Biochemist: The target is a bacterial type II toxin-antitoxin system RelE/ParE family toxin.

Its sequence is: MSSRYTIRLTRNADKDLTRLRNLRAQAADALLQLQENPQAGHTLVGSLSGVRSLAFALQGRAYRAAYVVLEEEQTCLLFLVGPRENFYDKAKRRYKALQRQA

The starting minibinder is: MTVAELFKLVKESSKFYANNPGASRQDAKNVLLFVMRRAEELGNTELYELAAQLYYMLADGDSRRIFKKQVKDLEPYIDEMIKKYEEEEAEQ

In silico complex, binder last:
Amino acid sequence: MSSRYTIRLTRNADKDLTRLRNLRAQAADALLQLQENPQAGHTLVGSLSGVRSLAFALQGRAYRAAYVVLEEEQTCLLFLVGPRENFYDKAKRRYKALQRQA
Amino acid sequence: MTVAELFKLVKESSKFYANNPGASRQDAKNVLLFVMRRAEELGNTELYELAAQLYYMLADGDSRRIFKKQVKDLEPYIDEMIKKYEEEEAEQ
Repeated sequence: MSSRYTIRLTRNADKDLTRLRNLRAQAADALLQLQENPQAGHTLVGSLSGVRSLAFALQGRAYRAAYVVLEEEQTCLLFLVGPRENFYDKAKRRYKALQRQA
Repeated sequence: MTVAELFKLVKESSKFYANNPGASRQDAKNVLLFVMRRAEELGNTELYELAAQLYYMLADGDSRRIFKKQVKDLEPYIDEMIKKYEEEEAEQ
């Protein structure tokens, strides 16, 4: 597949980026790689099976984005962006909510 | 080592690091790297993904406390995989 993937954010992920304030643009740049490589994040297991996590740094601090790849829509649906602290706990809660909407 | 034995190794090694403040982060990473390599050789994606997730937590510098929480949360999944592969290996 040579087509570019769409990056879509849930409302919560969009709010996550807004809360980054002056780092928002740098975070968005890190996430753009998913357009060409939706598999850049590594897959998670257990209750997060089906989720991918992309690690990146913003001014020396570790951040992660949680997303699922919607192959039929050629879309990476990002549902969490944040620092590594509490990342997995937040991802579990948001992914459970996302699955209920499906 | 069998796939089931490798899942047990991940569980036991990760719990040891998580529960012992003096335990070496590098030693825990080395066990997880070993399991990742064995999983690739065996073609087992489930094992690889588990070991890799835990490895990258340690490589990215997550605290022992954060790692311990995640190991505890993953333990039911690991136990399920051990049972699954013990049953499959017994069929051979």

Structural biologist: Every structure and binding outcome here is a computed prediction, not a measurement.

Biochemist: Does glutamate in place of the binder's Ile66 disrupt association with the target?

Structural biologist: No, association is predicted to improve. Isoleucine, on helix 4, has no lasting contact with the target, whereas glutamate hydrogen-bonds to the backbone of target Asn86. A carboxylate on a flexible side chain seems well suited to reaching this polar loop. Binder Asp73 also comes to rest against target Lys92. This variant becomes the incumbent, the design on which further changes are made.

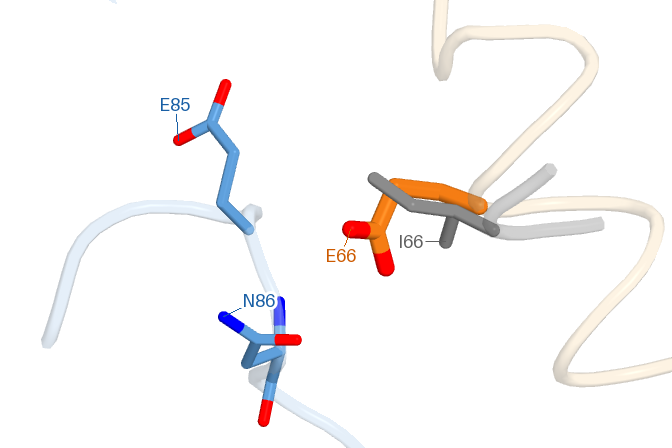
Glutamate (orange) in place of binder Ile66 (gray), with target Glu85 and Asn86 (blue). Dashes in these pictures mark polar contacts in a single prediction; the text counts only contacts that most of the models share.

Biochemist: Is binding preserved, improved, or reduced with aspartate in place of binder Gln53?

Structural biologist: Greatly reduced, in the prediction. Gln53, on helix 3, lies against target Leu44 and hydrogen-bonds to the backbone of target Val45. With aspartate, no reliable bound arrangement emerges. It is shorter and lacks the amide's hydrogen-bond donor, and its charge may be costly beside these nonpolar residues.

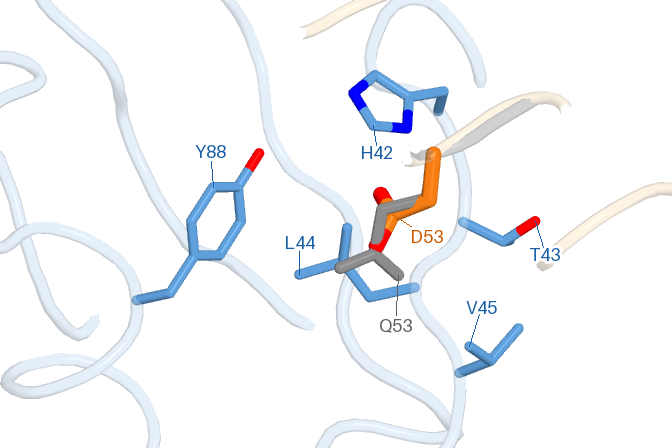
Aspartate in place of binder Gln53, overlaid on the earlier pose, with target Leu44, Val45 and Tyr88.

Biochemist: What's the effect of glycine in place of binder Glu49?

Structural biologist: Negative, for predicted binding. This helix 3 glutamate rests on target Thr43 and hydrogen-bonds to it, while glycine only grazes Thr43 and Val45. New contacts appear, including binder Ala52 against target His42, but binder Gln70 and Asp73 lose their packing against target Tyr88 and Lys92, respectively. The losses apparently outweigh the gains.

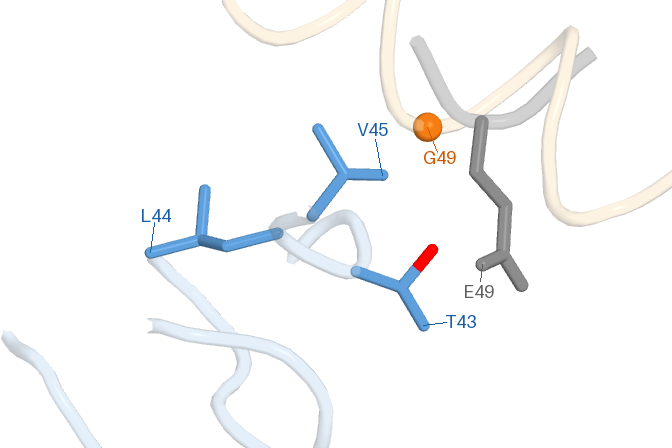
Glycine in place of binder Glu49, with target Thr43, Leu44 and Val45.

Biochemist: Does serine in place of binder Glu66 disrupt association?

Structural biologist: Yes, the modelled association weakens. The hydrogen bond to the backbone of target Asn86 disappears, and serine finds no consistent partner. Its hydroxyl can form hydrogen bonds, but the side chain is probably too short to span this gap.

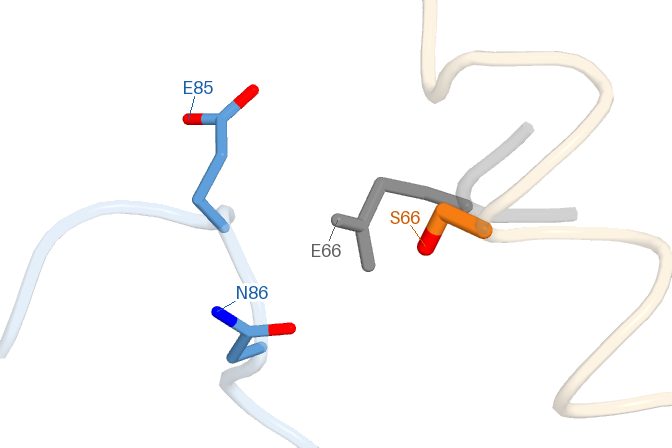
Serine in place of binder Glu66, with target Glu85 and Asn86.

Biochemist: Is binding preserved, improved, or reduced when the binder has leucine in place of Met57, lysine in place of Asp60 and glutamine in place of Tyr77?

Structural biologist: Sharply reduced, by prediction, with no dependable complex. On the incumbent's helix 3, Met57 lies against target Tyr88, and Asp60 forms a salt bridge with target Arg64 and a backbone hydrogen bond to target Arg84. On helix 4, Tyr77 covers target Val45 and Gly46. A lysine facing those arginines is a plausible culprit, but the changes cannot be judged separately.

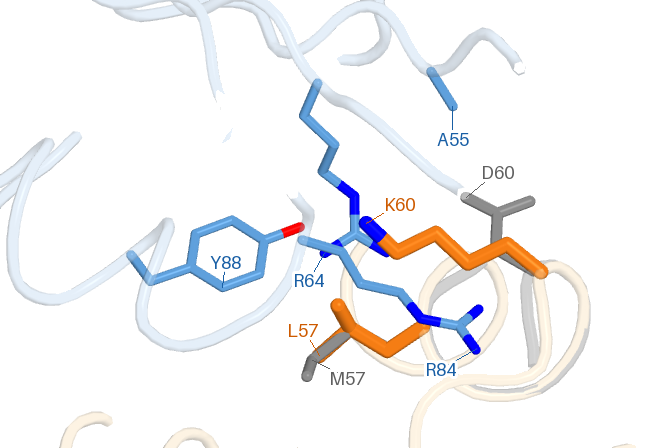
Lysine and leucine in place of binder Asp60 and Met57, overlaid on the earlier pose, with target Arg64, Arg84 and Tyr88.

Biochemist: What's the effect on binding of asparagine in place of binder Glu66?

Structural biologist: Negative, as computed. Asparagine only brushes target Asn86, where glutamate makes a hydrogen bond, and binder Asp73 stops packing against target Lys92. Taken with serine, this suggests that polarity alone is insufficient: glutamate's length, its charge or both seem to matter.

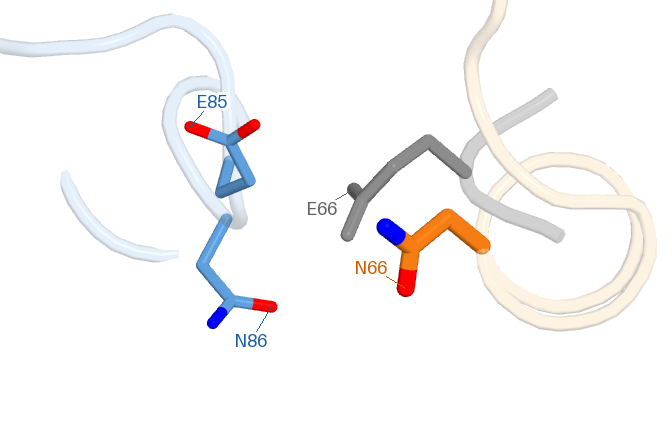
Asparagine in place of binder Glu66, with target Glu85 and Asn86.

Biochemist: Does arginine in place of binder Gln53 disrupt association?

Structural biologist: Yes, severe disruption is predicted. Glutamine fits against target Leu44 and the Val45 backbone, but the arginine variant cannot be placed with confidence. Since aspartate also fares badly, this site may tolerate neither sign of charge.

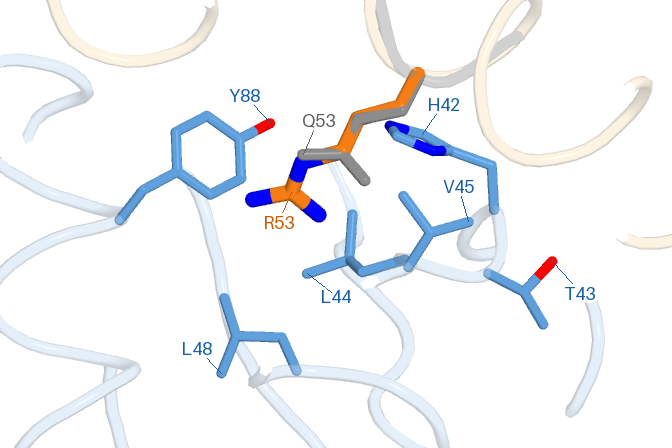
Arginine in place of binder Gln53, overlaid on the earlier pose, with target Leu44, Val45, Leu48 and Tyr88.

Biochemist: Is binding preserved, improved, or reduced with valine in place of binder Glu49, proline in place of Leu50 and serine in place of Met57?

Structural biologist: Predicted binding is much reduced. Valine touches target Thr43 and Val45 but lacks glutamate's hydrogen bond. Proline scarcely reaches target Val45, which leucine sits against, and serine gives up methionine's contact with target Tyr88. Despite new polar contacts elsewhere, binder Asp73 loses its salt bridge to target Lys92. Proline may also distort helix 3, though no single change can be blamed.

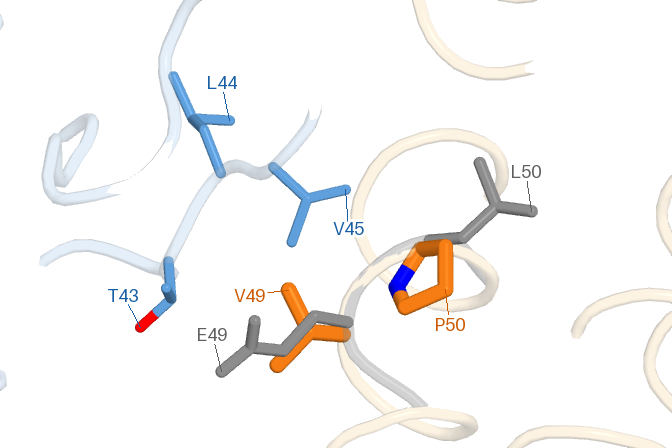
Valine and proline in place of binder Glu49 and Leu50, with target Thr43, Leu44 and Val45.

Biochemist: What's the effect of tryptophan in place of binder Gln53?

Structural biologist: Positive, and the predicted gain is large. Tryptophan gives up the hydrogen bond to the target's Val45 backbone, but keeps contact with Leu44 and spreads across target Val45, Leu48 and Tyr88. Burying this hydrophobic patch under a broad ring probably more than repays the lost bond. Elsewhere, binder Asp62 gains packing against target Arg84, while binder Asp73 loses it against target Lys92. The new incumbent carries Trp53 and Glu66.

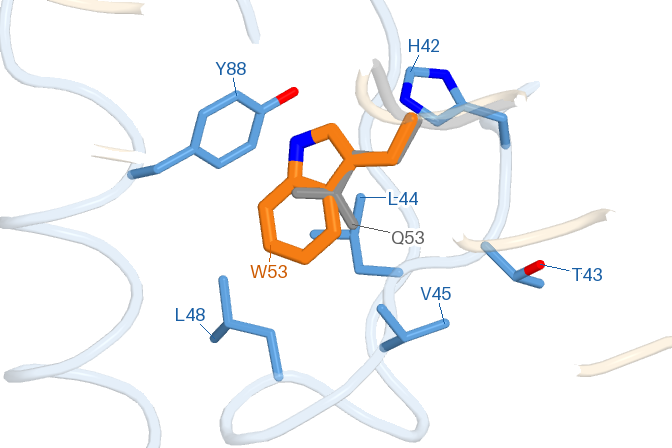
Tryptophan in place of binder Gln53, with target Leu44, Val45, Leu48 and Tyr88.

Biochemist: Is association disrupted by glutamine in place of binder Glu46, leucine in place of Glu49 and threonine in place of Asp62?

Structural biologist: Yes, badly, according to the prediction, which yields no trustworthy complex. In the incumbent, Glu46 on helix 3 only skims target Val45, and Glu49 rests on target Thr43. Asp62, in the binder loop between helices 3 and 4, forms a salt bridge with target Arg64 and leans on target Arg84. Losing that charge pair could be costly, but this variant doesn't isolate it.

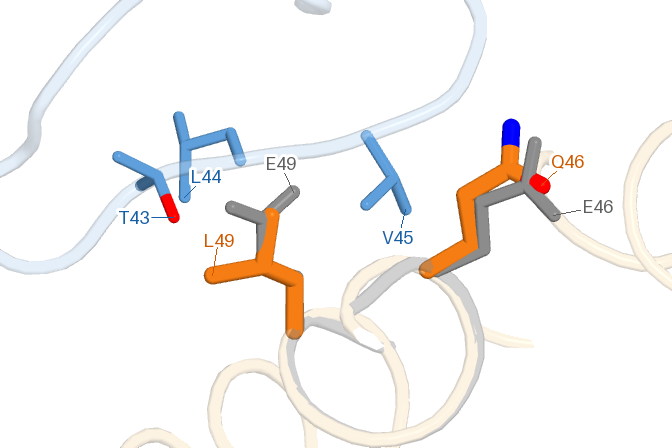
Leucine and glutamine in place of binder Glu49 and Glu46, overlaid on the earlier pose, with target Thr43 and Val45.

Biochemist: Is binding preserved, improved, or reduced with methionine in place of binder Glu46, glutamine in place of Glu49 and valine in place of Leu50?

Structural biologist: Greatly reduced, as modelled. Methionine loses even glutamate's faint touch on target Val45, and valine hardly reaches that residue, where leucine fits snugly. Yet glutamine keeps contact with target Thr43, hydrogen-bonds to it and meets Val45 too. These mixed shifts don't explain so large a drop.

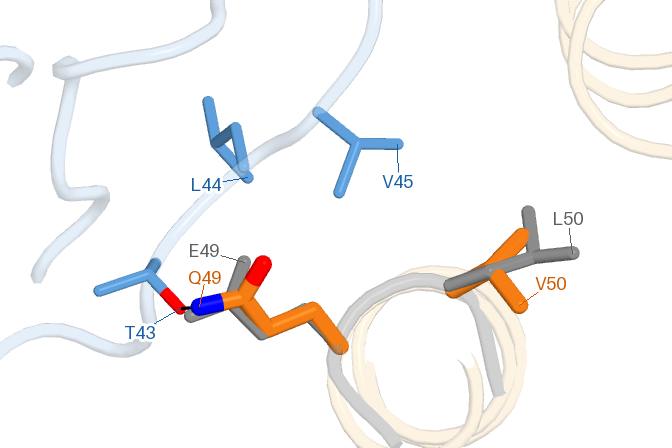
Glutamine and valine in place of binder Glu49 and Leu50, with target Thr43, Leu44 and Val45.

Biochemist: What's the effect of glycine in place of binder Glu49, alanine in place of Arg65 and valine in place of Gln70?

Structural biologist: Positive, for predicted binding. On helix 4, valine trades glutamine's hydrogen bond to target Lys92 for nonpolar contact with target Tyr88, while position 65 has no steady partner before or after. Glycine all but lets go of target Thr43. Binder Trp53 now reaches target His42, and binder Asp62 stops leaning on target Arg84. Glycine alone is unfavorable in an earlier background, so its companions or the presence of Trp53 may make the difference. All three changes enter the incumbent.

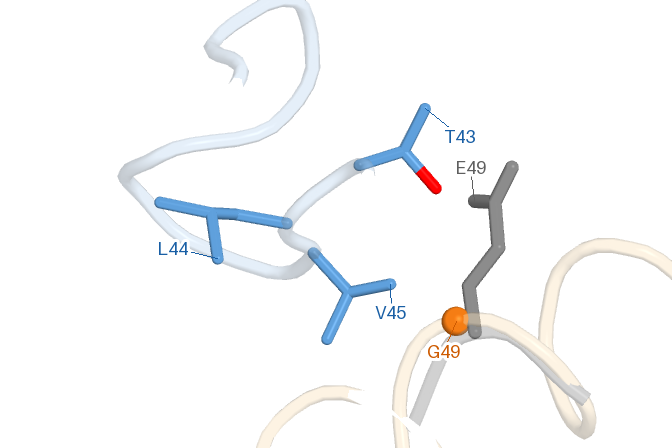
Glycine in place of binder Glu49, with target Thr43, Leu44 and Val45.

Biochemist: Does valine in place of binder Gly61 disrupt association?

Structural biologist: Yes, it is expected to suffer heavily, and no convincing bound position is found. Gly61 sits in the binder's loop and hydrogen-bonds through its backbone to target Arg84. A branched side chain may crowd that spot or prevent a turn that glycine makes easily.

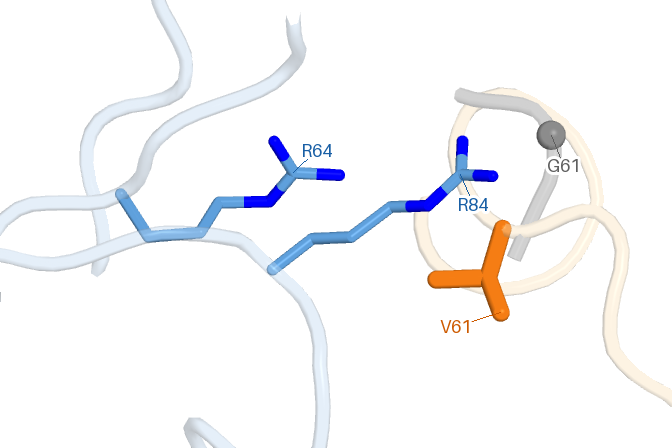
Valine in place of binder Gly61, overlaid on the earlier pose, with target Arg64 and Arg84.

Biochemist: Is binding preserved, improved, or reduced with isoleucine in place of binder Asp62?

Structural biologist: Steeply reduced in the prediction, which leaves the binder's placement uncertain. Isoleucine cannot replace aspartate's salt bridge to target Arg64. This time the position changes alone, strengthening the inference that this arginine-bearing surface favors an acidic partner.

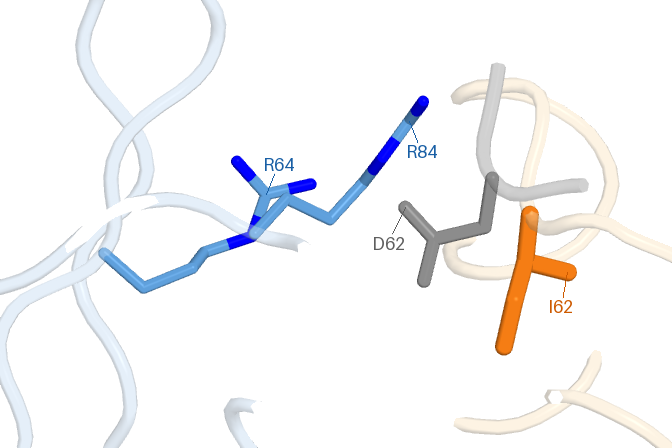
Isoleucine in place of binder Asp62, with target Arg64 and Arg84.

Biochemist: What's the effect of glutamine back in place of binder Trp53?

Structural biologist: Negative, with a large predicted loss. Glutamine touches target Leu44 and recovers the hydrogen bond to the Val45 backbone, but surrenders the packing against target His42, Val45, Leu48 and Tyr88. The reversal supports the idea that broad coverage is worth more here than that bond.

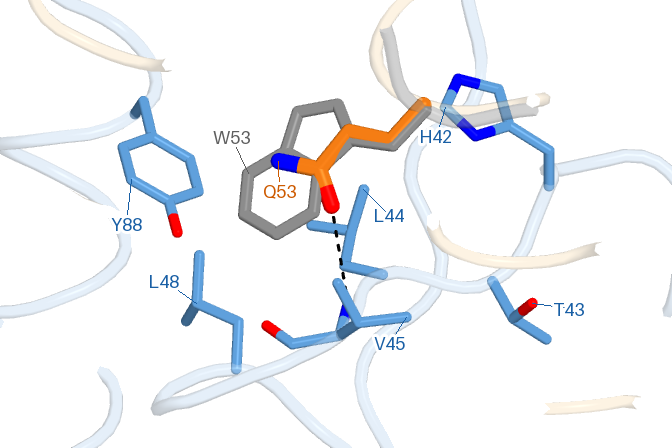
Glutamine in place of binder Trp53, with target His42, Leu44, Val45, Leu48 and Tyr88.

Biochemist: Does glutamate in place of binder Asp73 disrupt association?

Structural biologist: Yes, the computed association is weaker. Asp73, on helix 4, forms a salt bridge with target Lys92 but sits near the like charge of target Asp89. Glutamate keeps the bridge, adds packing against Lys92 and avoids the close approach to Asp89. That looks favorable, so the contacts don't account for the result.

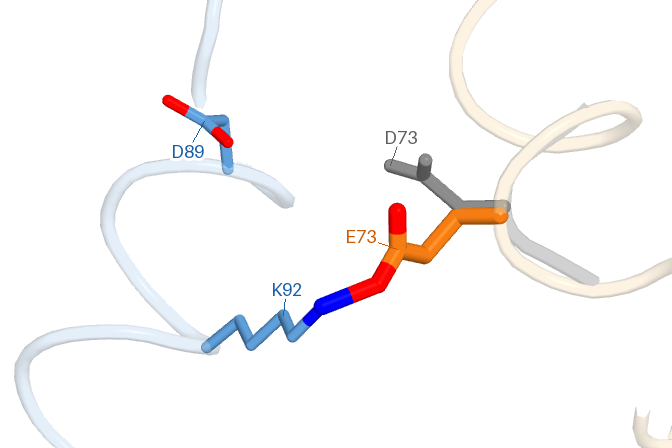
Glutamate in place of binder Asp73, with target Asp89 and Lys92.

Biochemist: Is binding preserved, improved, or reduced with lysine in place of binder Glu66?

Structural biologist: It is predicted to fall greatly, with no well-defined complex. The incumbent's glutamate lies along target Glu85 and hydrogen-bonds to the Asn86 backbone. Lysine's charged amine cannot accept such a bond, and nearby target Arg64 and Arg84 may repel it.

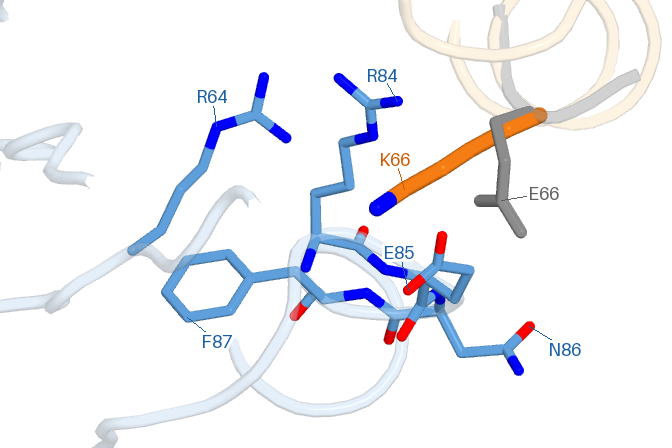
Lysine in place of binder Glu66, overlaid on the earlier pose, with target Arg64, Arg84, Glu85 and Asn86.

Biochemist: What's the effect on binding of tryptophan in place of binder Leu50?

Structural biologist: Strongly negative, as modelled. Both side chains meet target Val45, but other contacts shift. Binder Trp53 leaves target His42, binder Met57 leaves target Tyr88, and binder Glu66 loses its hydrogen bond to target Asn86, although binder Asp73 gains contact with Tyr88. The extra bulk seems to push the interface out of alignment.

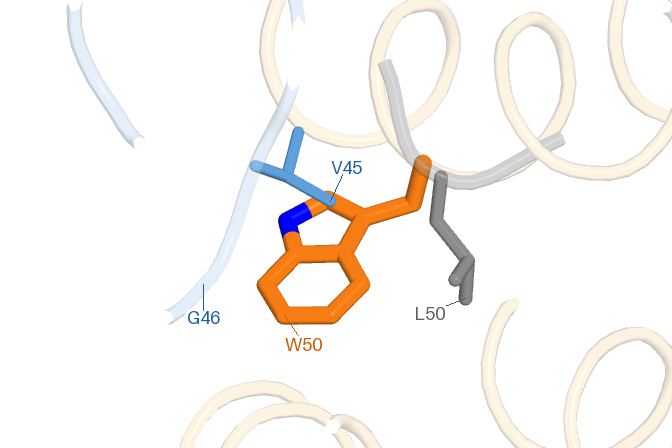
Tryptophan in place of binder Leu50, with target Val45 and Gly46.

Biochemist: Does tyrosine in place of binder Trp53 disrupt association?

Structural biologist: Yes, the predicted disruption is severe, and no reliable docking emerges. Tryptophan spans target His42, Leu44, Val45, Leu48 and Tyr88. Tyrosine's differently shaped ring may fit poorly or force its hydroxyl into nonpolar surroundings. Since the smaller glutamine still docks, size alone is an unlikely explanation.

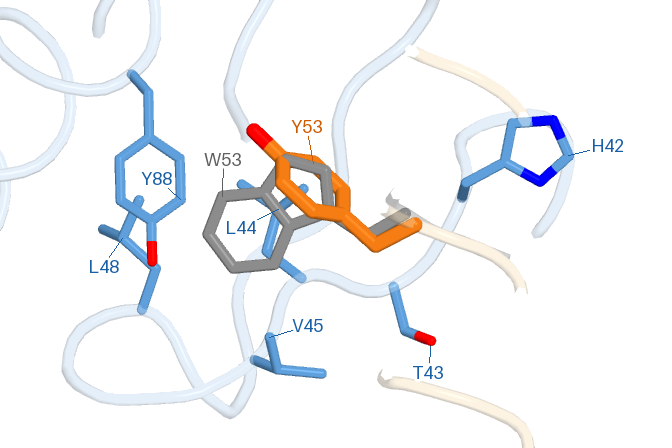
Tyrosine in place of binder Trp53, with target His42, Leu44, Val45, Leu48 and Tyr88.

Biochemist: Which design comes out best overall?

Structural biologist: The incumbent with glycine in place of Glu49, tryptophan in place of Gln53, alanine in place of Arg65, glutamate in place of Ile66 and valine in place of Gln70. It is predicted to bind far better than the starting design, with a confidently modelled interface.

Its sequence is: MTVAELFKLVKESSKFYANNPGASRQDAKNVLLFVMRRAEELGNTELYGLAAWLYYMLADGDSRAEFKKVVKDLEPYIDEMIKKYEEEEAEQ

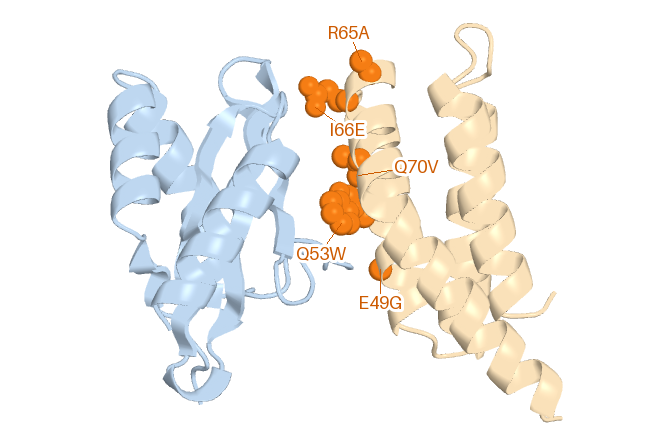
The final complex, with the target pale blue, the binder pale orange and side chains that differ from the start as orange spheres.

Biochemist: What does this target want from a binder?

Structural biologist: The predictions favor a hydrophobic center built around tryptophan at binder position 53, covering target His42, Leu44, Val45, Leu48 and Tyr88. Nonpolar and aromatic side chains surround it: binder Leu50 and Tyr77 meet target Val45, binder Tyr56 meets target His42, and binder Met57 and Val70 meet target Tyr88. Of these, only Trp53 and Leu50 are supported by single changes.

They also favor an acidic binder loop region, with Asp60 and Asp62 pairing with target Arg64, and Gly61 offering its backbone to target Arg84. On helix 4, they prefer glutamate at 66 for the target's Asn86 backbone and aspartate at 73 for target Lys92, while binder Lys69, never varied, pairs with target Asp89.

In the binder, they disfavor charged residues or tyrosine at 53, tryptophan's bulk at 50, branched nonpolar residues at 61 and 62, short neutral or positive side chains at 66, and even the modest lengthening to glutamate at 73.